Target, an AAA+ ATPase domain-containing protein from the Fusarium incarnatum-equiseti species complex: MGELRPGPIIHINGHPGVGKSTIAKRLTELFPHLMLVHDKLFTDLTDALVPRDTEDYFKVCDNFVAASFQPIQYSEETFDLGYIFTDFMPNDEQGRVSMREYIREAAIPDDRQREFIAFTLICEEQENVRRLIFPERQQSGKLTDPEVLRDERTKDCQHDYLGDCHHIIDVTHLEVDAAALAIARRVGLQLG
Starting binder, a 63-residue minibinder: MKLREIKKSKSKRGNTYILYLNDKGNYEYWKEKDGKRELLYSEKSARAIFRKNPQFADFFFSD

Computed backbone of the complex, before any changes:
């Protein structure tokens, strides 16, 4: 009875260091029917097969991304599961194409149209830099250079693909739980 | 001209790949092997580099 609709597809975008993965992971802890599809999963799988200086590396990686939607779209066992994708998607034509692909995948097949809801997390520059340089990030090979971050922030201010399906959440003064609950509220998830 | 090293990575094939930021604000992607260095390409943004270059794709991954 409680499974009258398929679970949503949730997309979380934002500049490096705003806390996308941390907030997404917290969402899956609060709402166990949500599955996190972290952007690193596909490069880890591709790394098991080919060196990163292989000419076709991204083509191999893109094939795995495409394949991941098969169970989301067609398995009866995933009908009531929700999926969180985390991303850094620039405000340019390639980013717009990628977002349109998520929208298309959410709508397939016609008898299992999942709601697609996109979030852009924003953070004031000073706080973004503070989060960027946390020691945990420095050990992981991620961006930790404030000059590069400031440069990227100047060049990519926002995406607005969908109007009503796209939400901007300022996380400057939000702790992880508060940010996760803000996303959950906009998706219509019940707090436990 | 000054080059500031942003990130360096060594491949399993023995190539070293280095991303620099130059004093004009452009990002330069270099390859080094056996003491020989070559500039592969340059871009205005770091994200344009990682879109062409799997070596640094992790640079912008989520936390």
């Amino acid at each position: 009875m409680g499974e009258l609709r398929p679970g949503p597809i949730i997309h979380i975008n934002g500049h490096p260091g705003v806390g996308k993965s941390t907030i997404a992971k917290r969402l899956t802890e609060l709402f166990p029917h949500l599955m996190l599809v972290h952007d690193k999963l596909f490069t880890d799988l591709t790394d098991a097969l080919v060196p990163r200086d292989t000419e076709d590396y991204f083509k191999v990686c893109d094939n795995f991304v495409a394949a991941s939607f098969q169970p989301i779209q067609y398995s009866e066992e995933t009908f009531d599961l929700g999926y969180i994708f985390t991303d850094f998607m620039p405000n340019d034509e390639q980013g717009r194409v990628s977002m349109r692909e998520y929208i298309r995948e959410a709508a397939i097949p016609d008898d299992r149209q999942r709601e697609f809801i996109a979030f852009t997390l924003i953070c004031e520059e000073q706080e973004n830099v503070r989060r960027l340089i946390f020691p945990e990030r420095q050990q992981s090979g991620k961006l930790t250079d404030p000059e590069v971050l400031r440069d990227e922030r100047t060049k990519d201010c926002q995406h607005d693909y969908l109007g009503d399906c796209h939400h901007i959440i300022d996380v400057t003064h939000l702790e992880v739980d508060a940010a996760a609950l803000a996303i959950a509220r906009r998706v219509g998830l019940q707090l436990g | 001209m000054k080059l500031r090293e942003i990130k360096k990575s060594k491949s399993k094939r023995g190539n070293t790949y280095i991303l620099y930021l130059n004093d004009k604000g452009n990002y330069e992607y270099w390859k080094e092997k056996d003491g020989k260095r070559e500039l592969l390409y340059s871009e205005k943004s770091a994200r344009a580099i990682f879109r062409k270059n799997p070596q640094f794709a992790d640079f912008f991954f989520s936390d």

The site on the target mixes charge and grease. Acidic residues (Asp53, Asp92, Asp145, Glu147, Asp151, Glu152) lie near basic ones (Lys20, Arg52, Arg137, Lys142, Lys155), with Phe58, Phe88, Pro90, Leu143 and Val148 offering hydrophobic surface. The binder meets it with three strands, then two helices and the loops around them. Every structure and outcome here is computed, not measured, so experiments might disagree. Each step tries one mutation on the running best, which at first is the starting design.

## Step 1: proline 54 to lysine

Can proline 54 to lysine be regarded as beneficial for engagement of the target?

No, it is predicted to be strongly detrimental, and the starting design stays the running best. Pro54, in the loop before the binder's second helix, packs on the target's Arg52, Tyr57 and Phe58, and its backbone hydrogen-bonds to Arg52. The model finds no reliable placement for the lysine. A likely reason is that a positive charge sits poorly beside Arg52 and two aromatic rings.

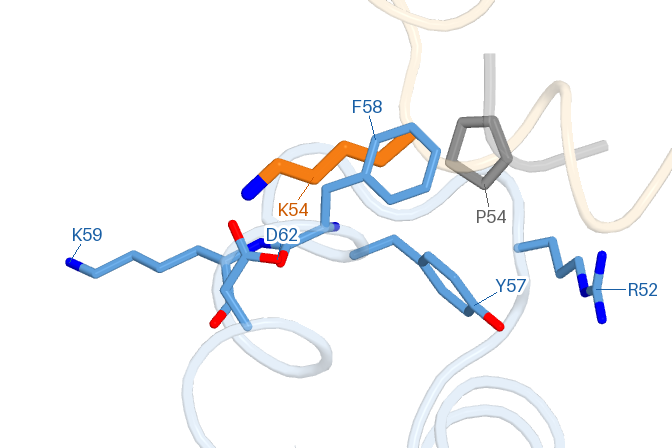
Proline 54 to lysine on the earlier pose: old side chain gray, new one orange, and the target's Arg52, Tyr57, Phe58, Lys59 and Asp62 blue. Only one of the repeated predictions is pictured each time, with dashes for its possible hydrogen bonds; the text follows the consensus of the predictions, so the two can differ.

## Step 2: arginine 13 to leucine

Characterise the effect of arginine 13 to leucine on binding to the target.

Neutral: predicted binding is about unaltered, and the mutation is not carried forward. Arg13, in the loop between the first two strands, packs on the target's Pro51, forms a salt bridge with Asp53 and hydrogen-bonds to Thr54. Leu13 loses both polar links but packs on Pro51 and Asp53. Perhaps its hydrophobic contact makes up for the lost charge.

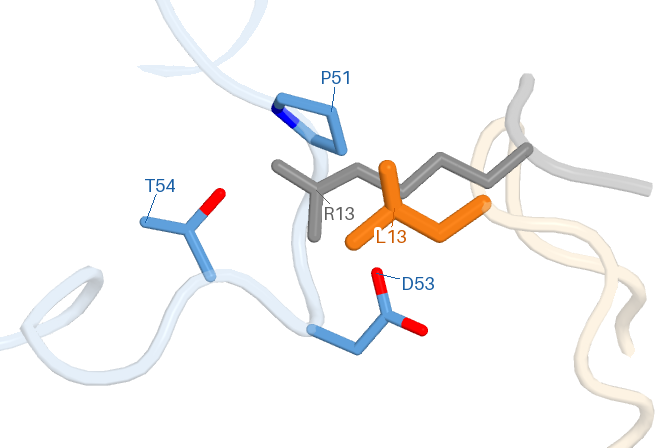
Arginine 13 to leucine, with the target's Pro51, Asp53 and Thr54.

## Step 3: arginine 13 to histidine

In what direction, if any, would arginine 13 to histidine move binding to the target?

Downward, and by a large margin, in the model's estimate; the running best keeps Arg13. The contacts at stake are the same, with Pro51, Asp53 and Thr54 of the target, but histidine gets no dependable pose. Losing the arginine's charge cannot be the whole reason, since leucine lacks it too and holds level. The contacts leave the drop unexplained.

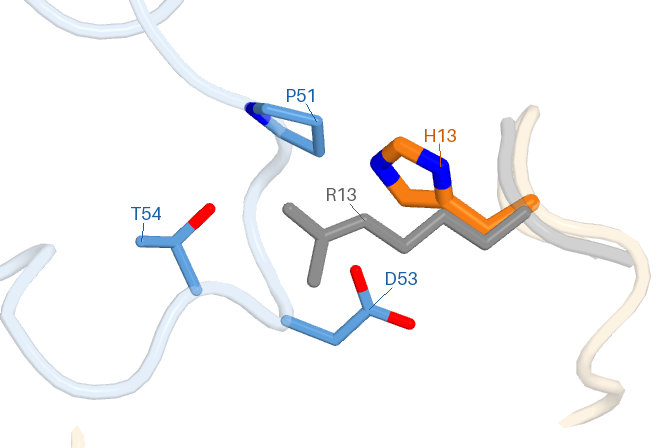
Arginine 13 to histidine on the earlier pose, with the target's Pro51, Asp53 and Thr54.

## Step 4: alanine 46 to asparagine

Does the alanine 46 to asparagine variant represent an improvement in binding to the target?

No, a large regression is predicted, and Ala46 stays. This residue opens the binder's first helix, where its backbone hydrogen-bonds to the target's Glu152. No trustworthy pose emerges for asparagine. The likeliest inference is size: the small alanine fits close to the target, and a bulkier polar side chain may not.

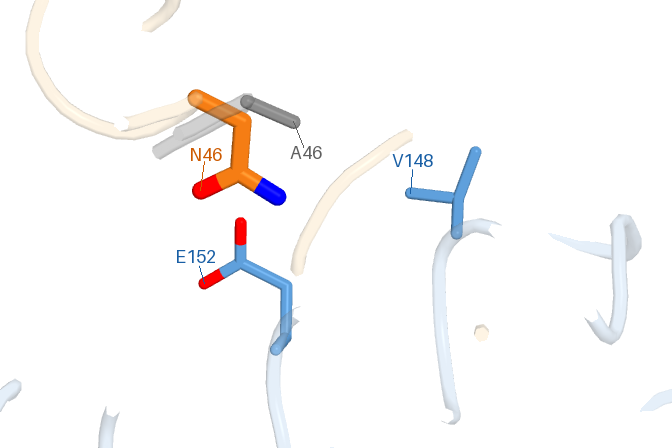
Alanine 46 to asparagine on the earlier pose, with the target's Val148 and Glu152.

## Step 5: phenylalanine 59 to leucine

Sort phenylalanine 59 to leucine into one of three bins: stronger binder, weaker binder, or no change.

Weaker binder, by a wide predicted margin; the mutation is dropped. Phe59, in the second helix, packs on the target's Lys142 and Leu143 and pairs backbone to backbone with Leu143. Leucine is also hydrophobic, yet the model cannot place it with confidence. It is smaller and has no aromatic ring, so it may cover this patch less well.

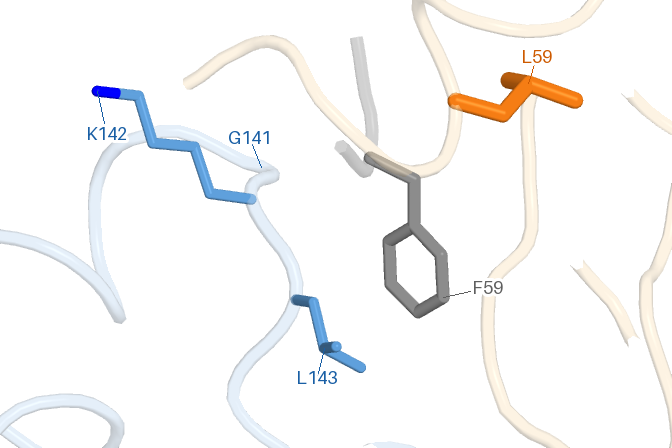
Phenylalanine 59 to leucine on the earlier pose, with the target's Gly141, Lys142 and Leu143.

## Step 6: leucine 21 to arginine

Can leucine 21 to arginine be regarded as beneficial for engagement of the target?

Yes, it is predicted to be beneficial, and it becomes the new running best. Leu21, on the second strand, only packs on the target's Glu147. Arg21 keeps that packing and adds salt bridges with Glu147 and Asp151, while the binder's Tyr27 now packs on Asp151 as well. The binder's Arg47 loses a hydrogen bond to the backbone of Lys155. The probable gain is simple: a positive charge facing two negative ones.

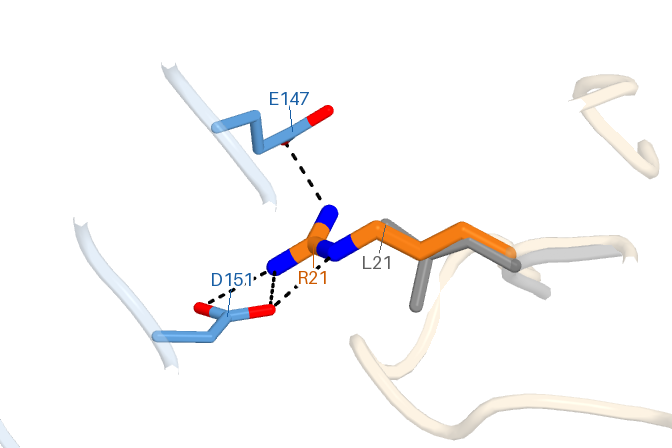
Leucine 21 to arginine, with the target's Glu147 and Asp151.

## Step 7: phenylalanine 59 to tryptophan

Characterise the effect of phenylalanine 59 to tryptophan on binding to the target.

Unfavourable: predicted binding suffers badly, and Phe59 remains in the running best, now alongside Arg21. The phenylalanine packs on the target's Lys142 and Leu143; the tryptophan has no settled position. It keeps the aromatic character that leucine lacks, so aromaticity is not enough here. Its extra bulk may be hard to fit in this version of the binder.

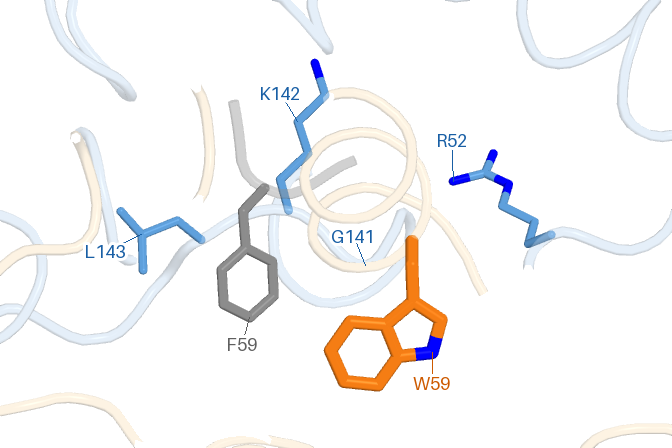
Phenylalanine 59 to tryptophan on the earlier pose, with the target's Arg52, Gly141, Lys142 and Leu143.

## Step 8: glutamine 55 to leucine

In what direction, if any, would glutamine 55 to leucine move binding to the target?

Downward, according to the prediction, so Gln55 is kept. It sits in the loop next to Pro54 and packs on the target's Arg52. Leucine's pose is too uncertain to read. One plausible reason is polarity: glutamine suits a charged neighbour better than a purely hydrophobic side chain does.

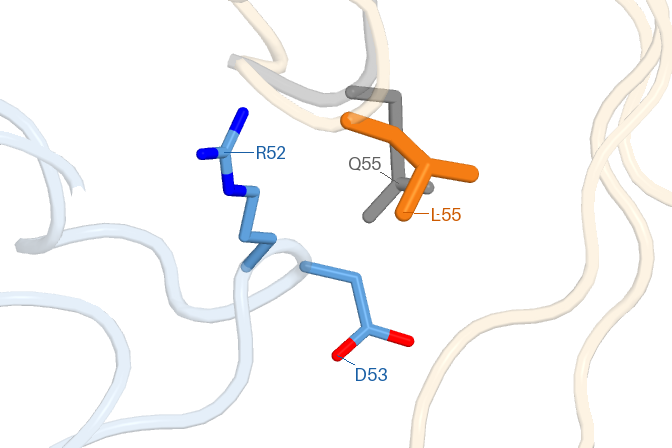
Glutamine 55 to leucine, with the target's Arg52 and Asp53.

## Step 9: glycine 25 to valine

Does the glycine 25 to valine variant represent an improvement in binding to the target?

No, the model expects a large regression, and Gly25 stays. On the third strand, this glycine makes only marginal contact with the target's Asp151 and Lys155, and valine's placement is unreliable. So little contact cannot account for so large a loss. Valine adds bulk where there was no side chain, which may disturb the binder itself.

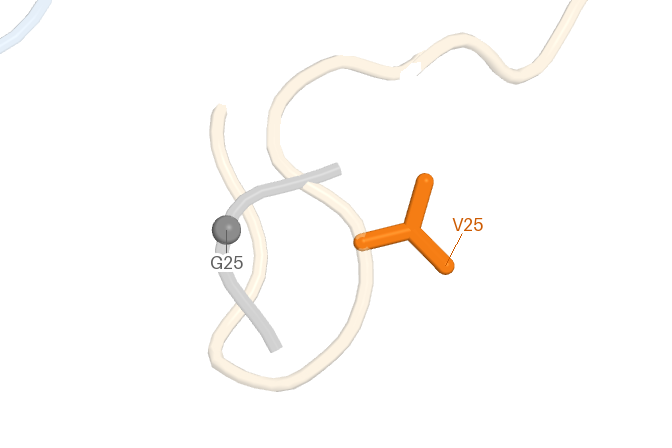
Glycine 25 to valine on the earlier pose, with no target residue close enough to be drawn.

## Step 10: arginine 47 to histidine

Sort arginine 47 to histidine into one of three bins: stronger binder, weaker binder, or no change.

Stronger binder, by prediction, and it joins Arg21 in the running best. In the first helix, Arg47 forms salt bridges with the target's Glu152 and Asp156. His47 gives those up but keeps the backbone hydrogen bond to Glu152. Its side chain packs on Phe88 and Pro90 and hydrogen-bonds to the backbone of Phe88. An aromatic ring probably suits this hydrophobic spot better than a long charged chain.

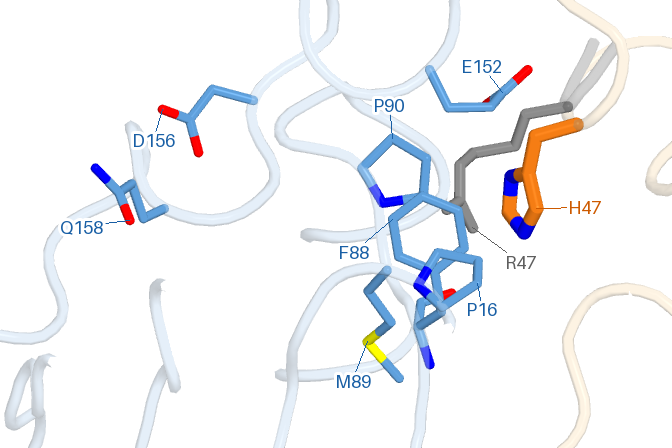
Arginine 47 to histidine, with the target's Pro16, Phe88, Met89, Pro90, Glu152, Asp156 and Gln158.

## Step 11: arginine 21 to glycine

Can arginine 21 to glycine be regarded as beneficial for engagement of the target?

No, it is predicted to be detrimental, and Arg21 is retained. Glycine has no side chain, so the salt bridges with the target's Glu147 and Asp151 vanish and no steady contact replaces them. The binder's Arg4 gains packing on Glu147, but Tyr27 loses its packing on Val148. This fits the inference that Arg21's charge matters.

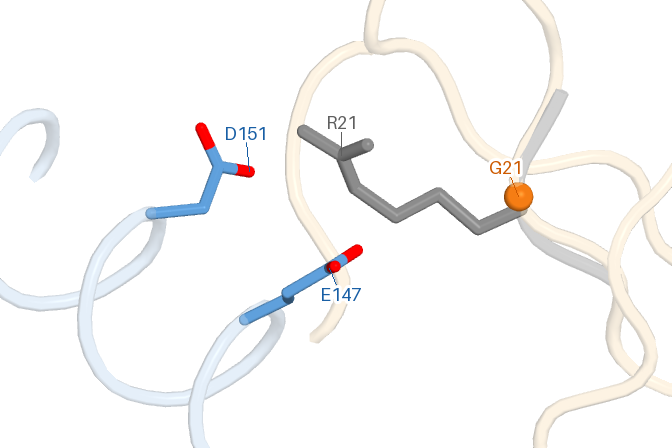
Arginine 21 to glycine, with the target's Glu147 and Asp151.

## Step 12: isoleucine 6 to arginine

Characterise the effect of isoleucine 6 to arginine on binding to the target.

Unfavourable: binding is predicted to suffer greatly, and Ile6 stays. On the first strand, it packs on the target's Val148, one hydrophobic side chain against another. Arginine finds no convincing pose, even with acidic residues nearby. Putting a charge in place of a greasy contact is the likely fault.

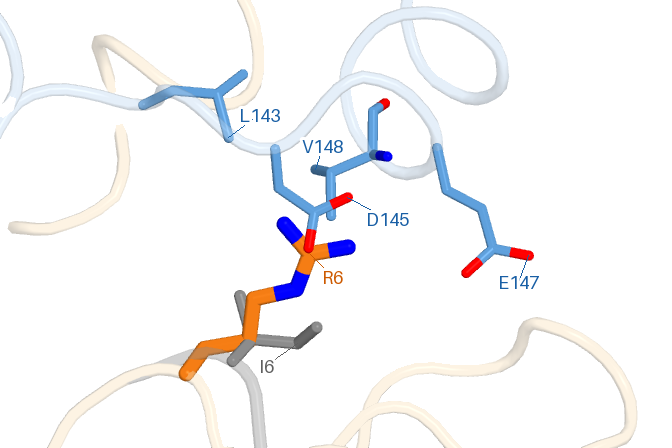
Isoleucine 6 to arginine on the earlier pose, with the target's Leu143, Asp145, Glu147 and Val148.

## Step 13: arginine 51 to tyrosine

In what direction, if any, would arginine 51 to tyrosine move binding to the target?

Downward, the model predicts, so the running best is unchanged. Arg51, in the first helix, forms a salt bridge with the target's Asp92, hydrogen-bonds to Gln94 and packs on Pro90 and Gln94. Tyr51 keeps only the packing on Gln94. The neutral tyrosine cannot replace the charge pairing with Asp92, which probably costs it.

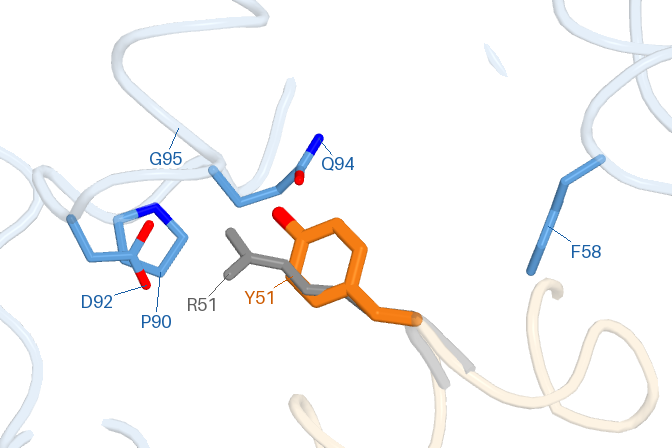
Arginine 51 to tyrosine, with the target's Phe58, Pro90, Asp92, Gln94 and Gly95.

## Step 14: aspartate 63 to glutamate

Does the aspartate 63 to glutamate variant represent an improvement in binding to the target?

No, a large regression is predicted, and Asp63 stays. This final residue forms a salt bridge with the target's Arg137, packs on Gly17, Arg137 and Lys142, and hydrogen-bonds to Thr22 through its backbone. Glu63 keeps the salt bridge and the Lys142 packing but loses the links to Gly17 and Thr22. The charge is the same, so the longer side chain is the likely problem.

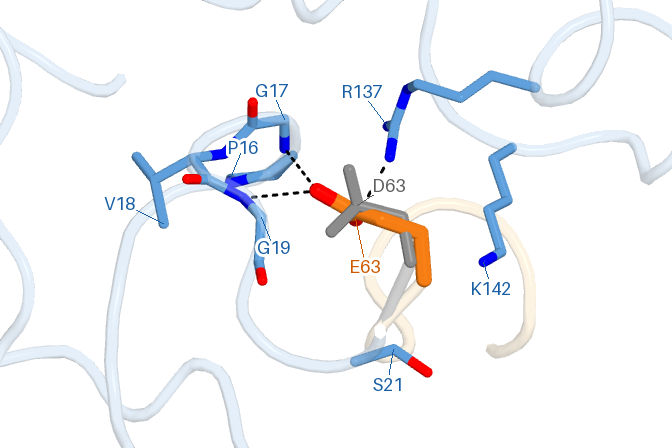
Aspartate 63 to glutamate, with the target's Pro16, Gly17, Val18, Gly19, Ser21, Arg137 and Lys142.

## Step 15: serine 45 to threonine

Sort serine 45 to threonine into one of three bins: stronger binder, weaker binder, or no change.

Weaker binder, with a large predicted loss; Ser45 is kept. Just ahead of the first helix, it has only a glancing contact with the target's Glu152, and threonine gets no firm pose. The change adds a single methyl group and keeps the hydroxyl. The contacts do not explain why that costs so much.

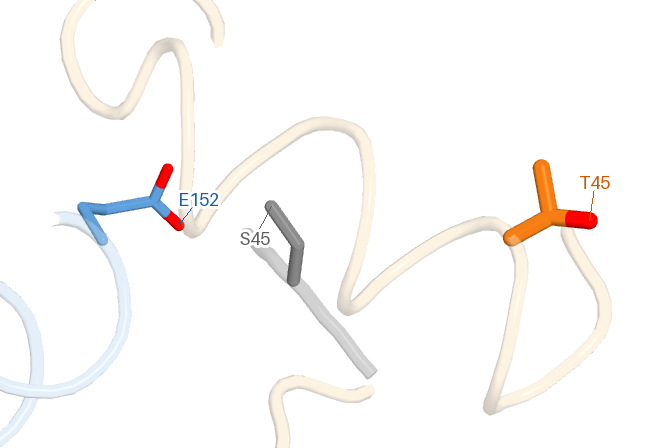
Serine 45 to threonine on the earlier pose, with the target's Glu152.

## Step 16: phenylalanine 59 to tryptophan, with His47 present

Can phenylalanine 59 to tryptophan be regarded as beneficial for engagement of the target?

Yes, this time it is predicted to be beneficial, and it is carried forward. Trp59 keeps the packing on the target's Lys142 and Leu143 and the backbone pairing with Leu143. Elsewhere, the binder's His47 gains a hydrogen bond to Glu152 and packing on Lys155, while Ala46 loses its backbone bond to Glu152. The same mutation fares badly in step 7, where residue 47 is still arginine. The benefit therefore seems to depend on its surroundings, though the contacts do not show how.

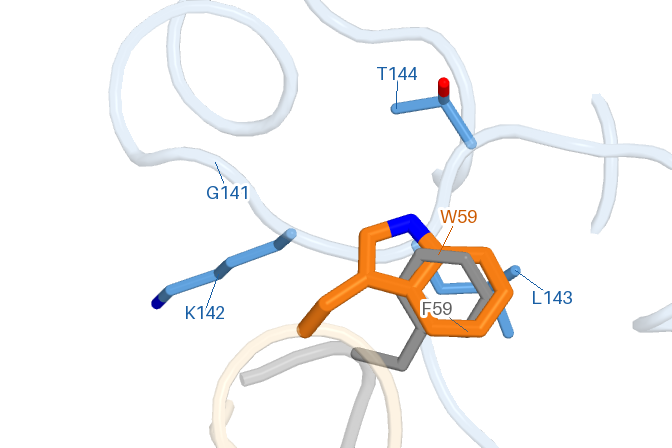
Phenylalanine 59 to tryptophan, with the target's Gly141, Lys142, Leu143 and Thr144.

## Step 17: tryptophan 30 to tyrosine

Characterise the effect of tryptophan 30 to tyrosine on binding to the target.

Unfavourable: predicted binding falls sharply, and Trp30 stays. Neither side chain, on the third strand, has a steady contact with the target. The losses appear elsewhere in the binder: Arg13's packing on Asp53, Asn15's hydrogen bond to Asp53 and Ser45's hydrogen bond to Lys155. Trp30 may support the binder's own shape, which the smaller tyrosine would do less well.

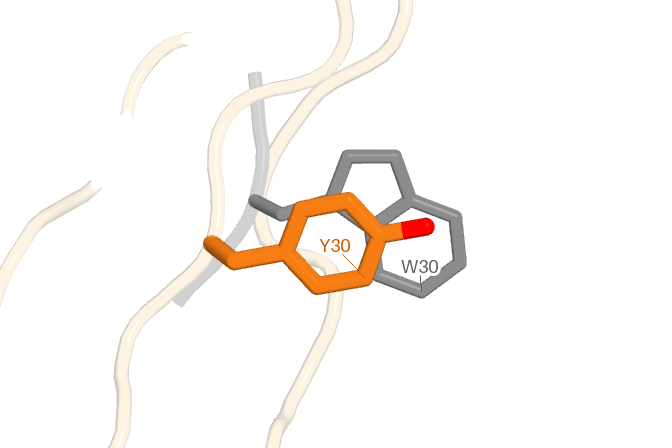
Tryptophan 30 to tyrosine, with no target residue close enough to be drawn.

## Step 18: alanine 46 to lysine

In what direction, if any, would alanine 46 to lysine move binding to the target?

Downward, and far, by the model's reckoning; Ala46 stays. It now has only slight contact with the target's Glu152. Lysine carries the opposite charge to Glu152, yet its pose is not dependable. Asparagine fails here as well, so the shared feature, a larger side chain than alanine's, is the more likely cause.

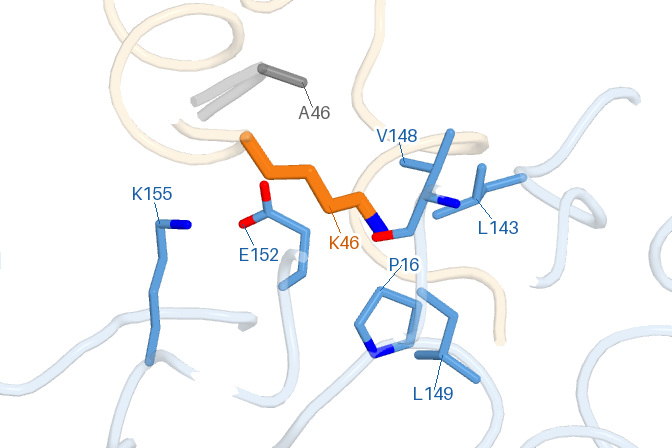
Alanine 46 to lysine on the earlier pose, with the target's Pro16, Leu143, Val148, Leu149, Glu152 and Lys155.

## What this target wants from a binder

The overall best design carries leucine 21 to arginine, arginine 47 to histidine and phenylalanine 59 to tryptophan, and is predicted to bind far better than the start.

Final binder: MKLREIKKSKSKRGNTYILYRNDKGNYEYWKEKDGKRELLYSEKSAHAIFRKNPQFADWFFSD

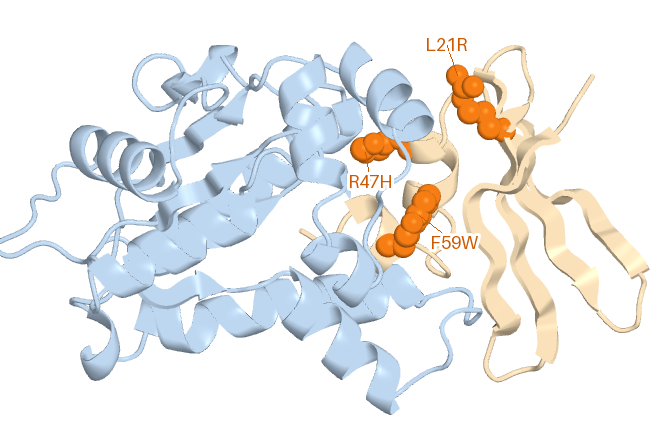
The whole final complex, with the target pale blue, the binder pale orange and the side chains that differ from the start as orange spheres.

The predictions favor positive charge where the target is acidic: arginine at 21 facing Glu147 and Asp151, and at 51 facing Asp92. At 13, arginine and leucine score alike, but histidine does not suit. Aspartate at 63 reaches the basic side, and glutamate is no substitute.

Hydrophobic and aromatic contacts matter as much. Isoleucine at 6 suits Val148, histidine at 47 suits Phe88 and Pro90, and proline at 54 suits Tyr57 and Phe58. Position 59 wants an aromatic residue against Lys142 and Leu143; tryptophan is favored only with histidine at 47, and leucine is not favored.

The predictions advise against a charge at 6 or 54, leucine at 55, and anything larger than the present small residues tried at 25, 45 and 46. They also favor keeping Trp30, a reminder that a residue can matter without touching the target.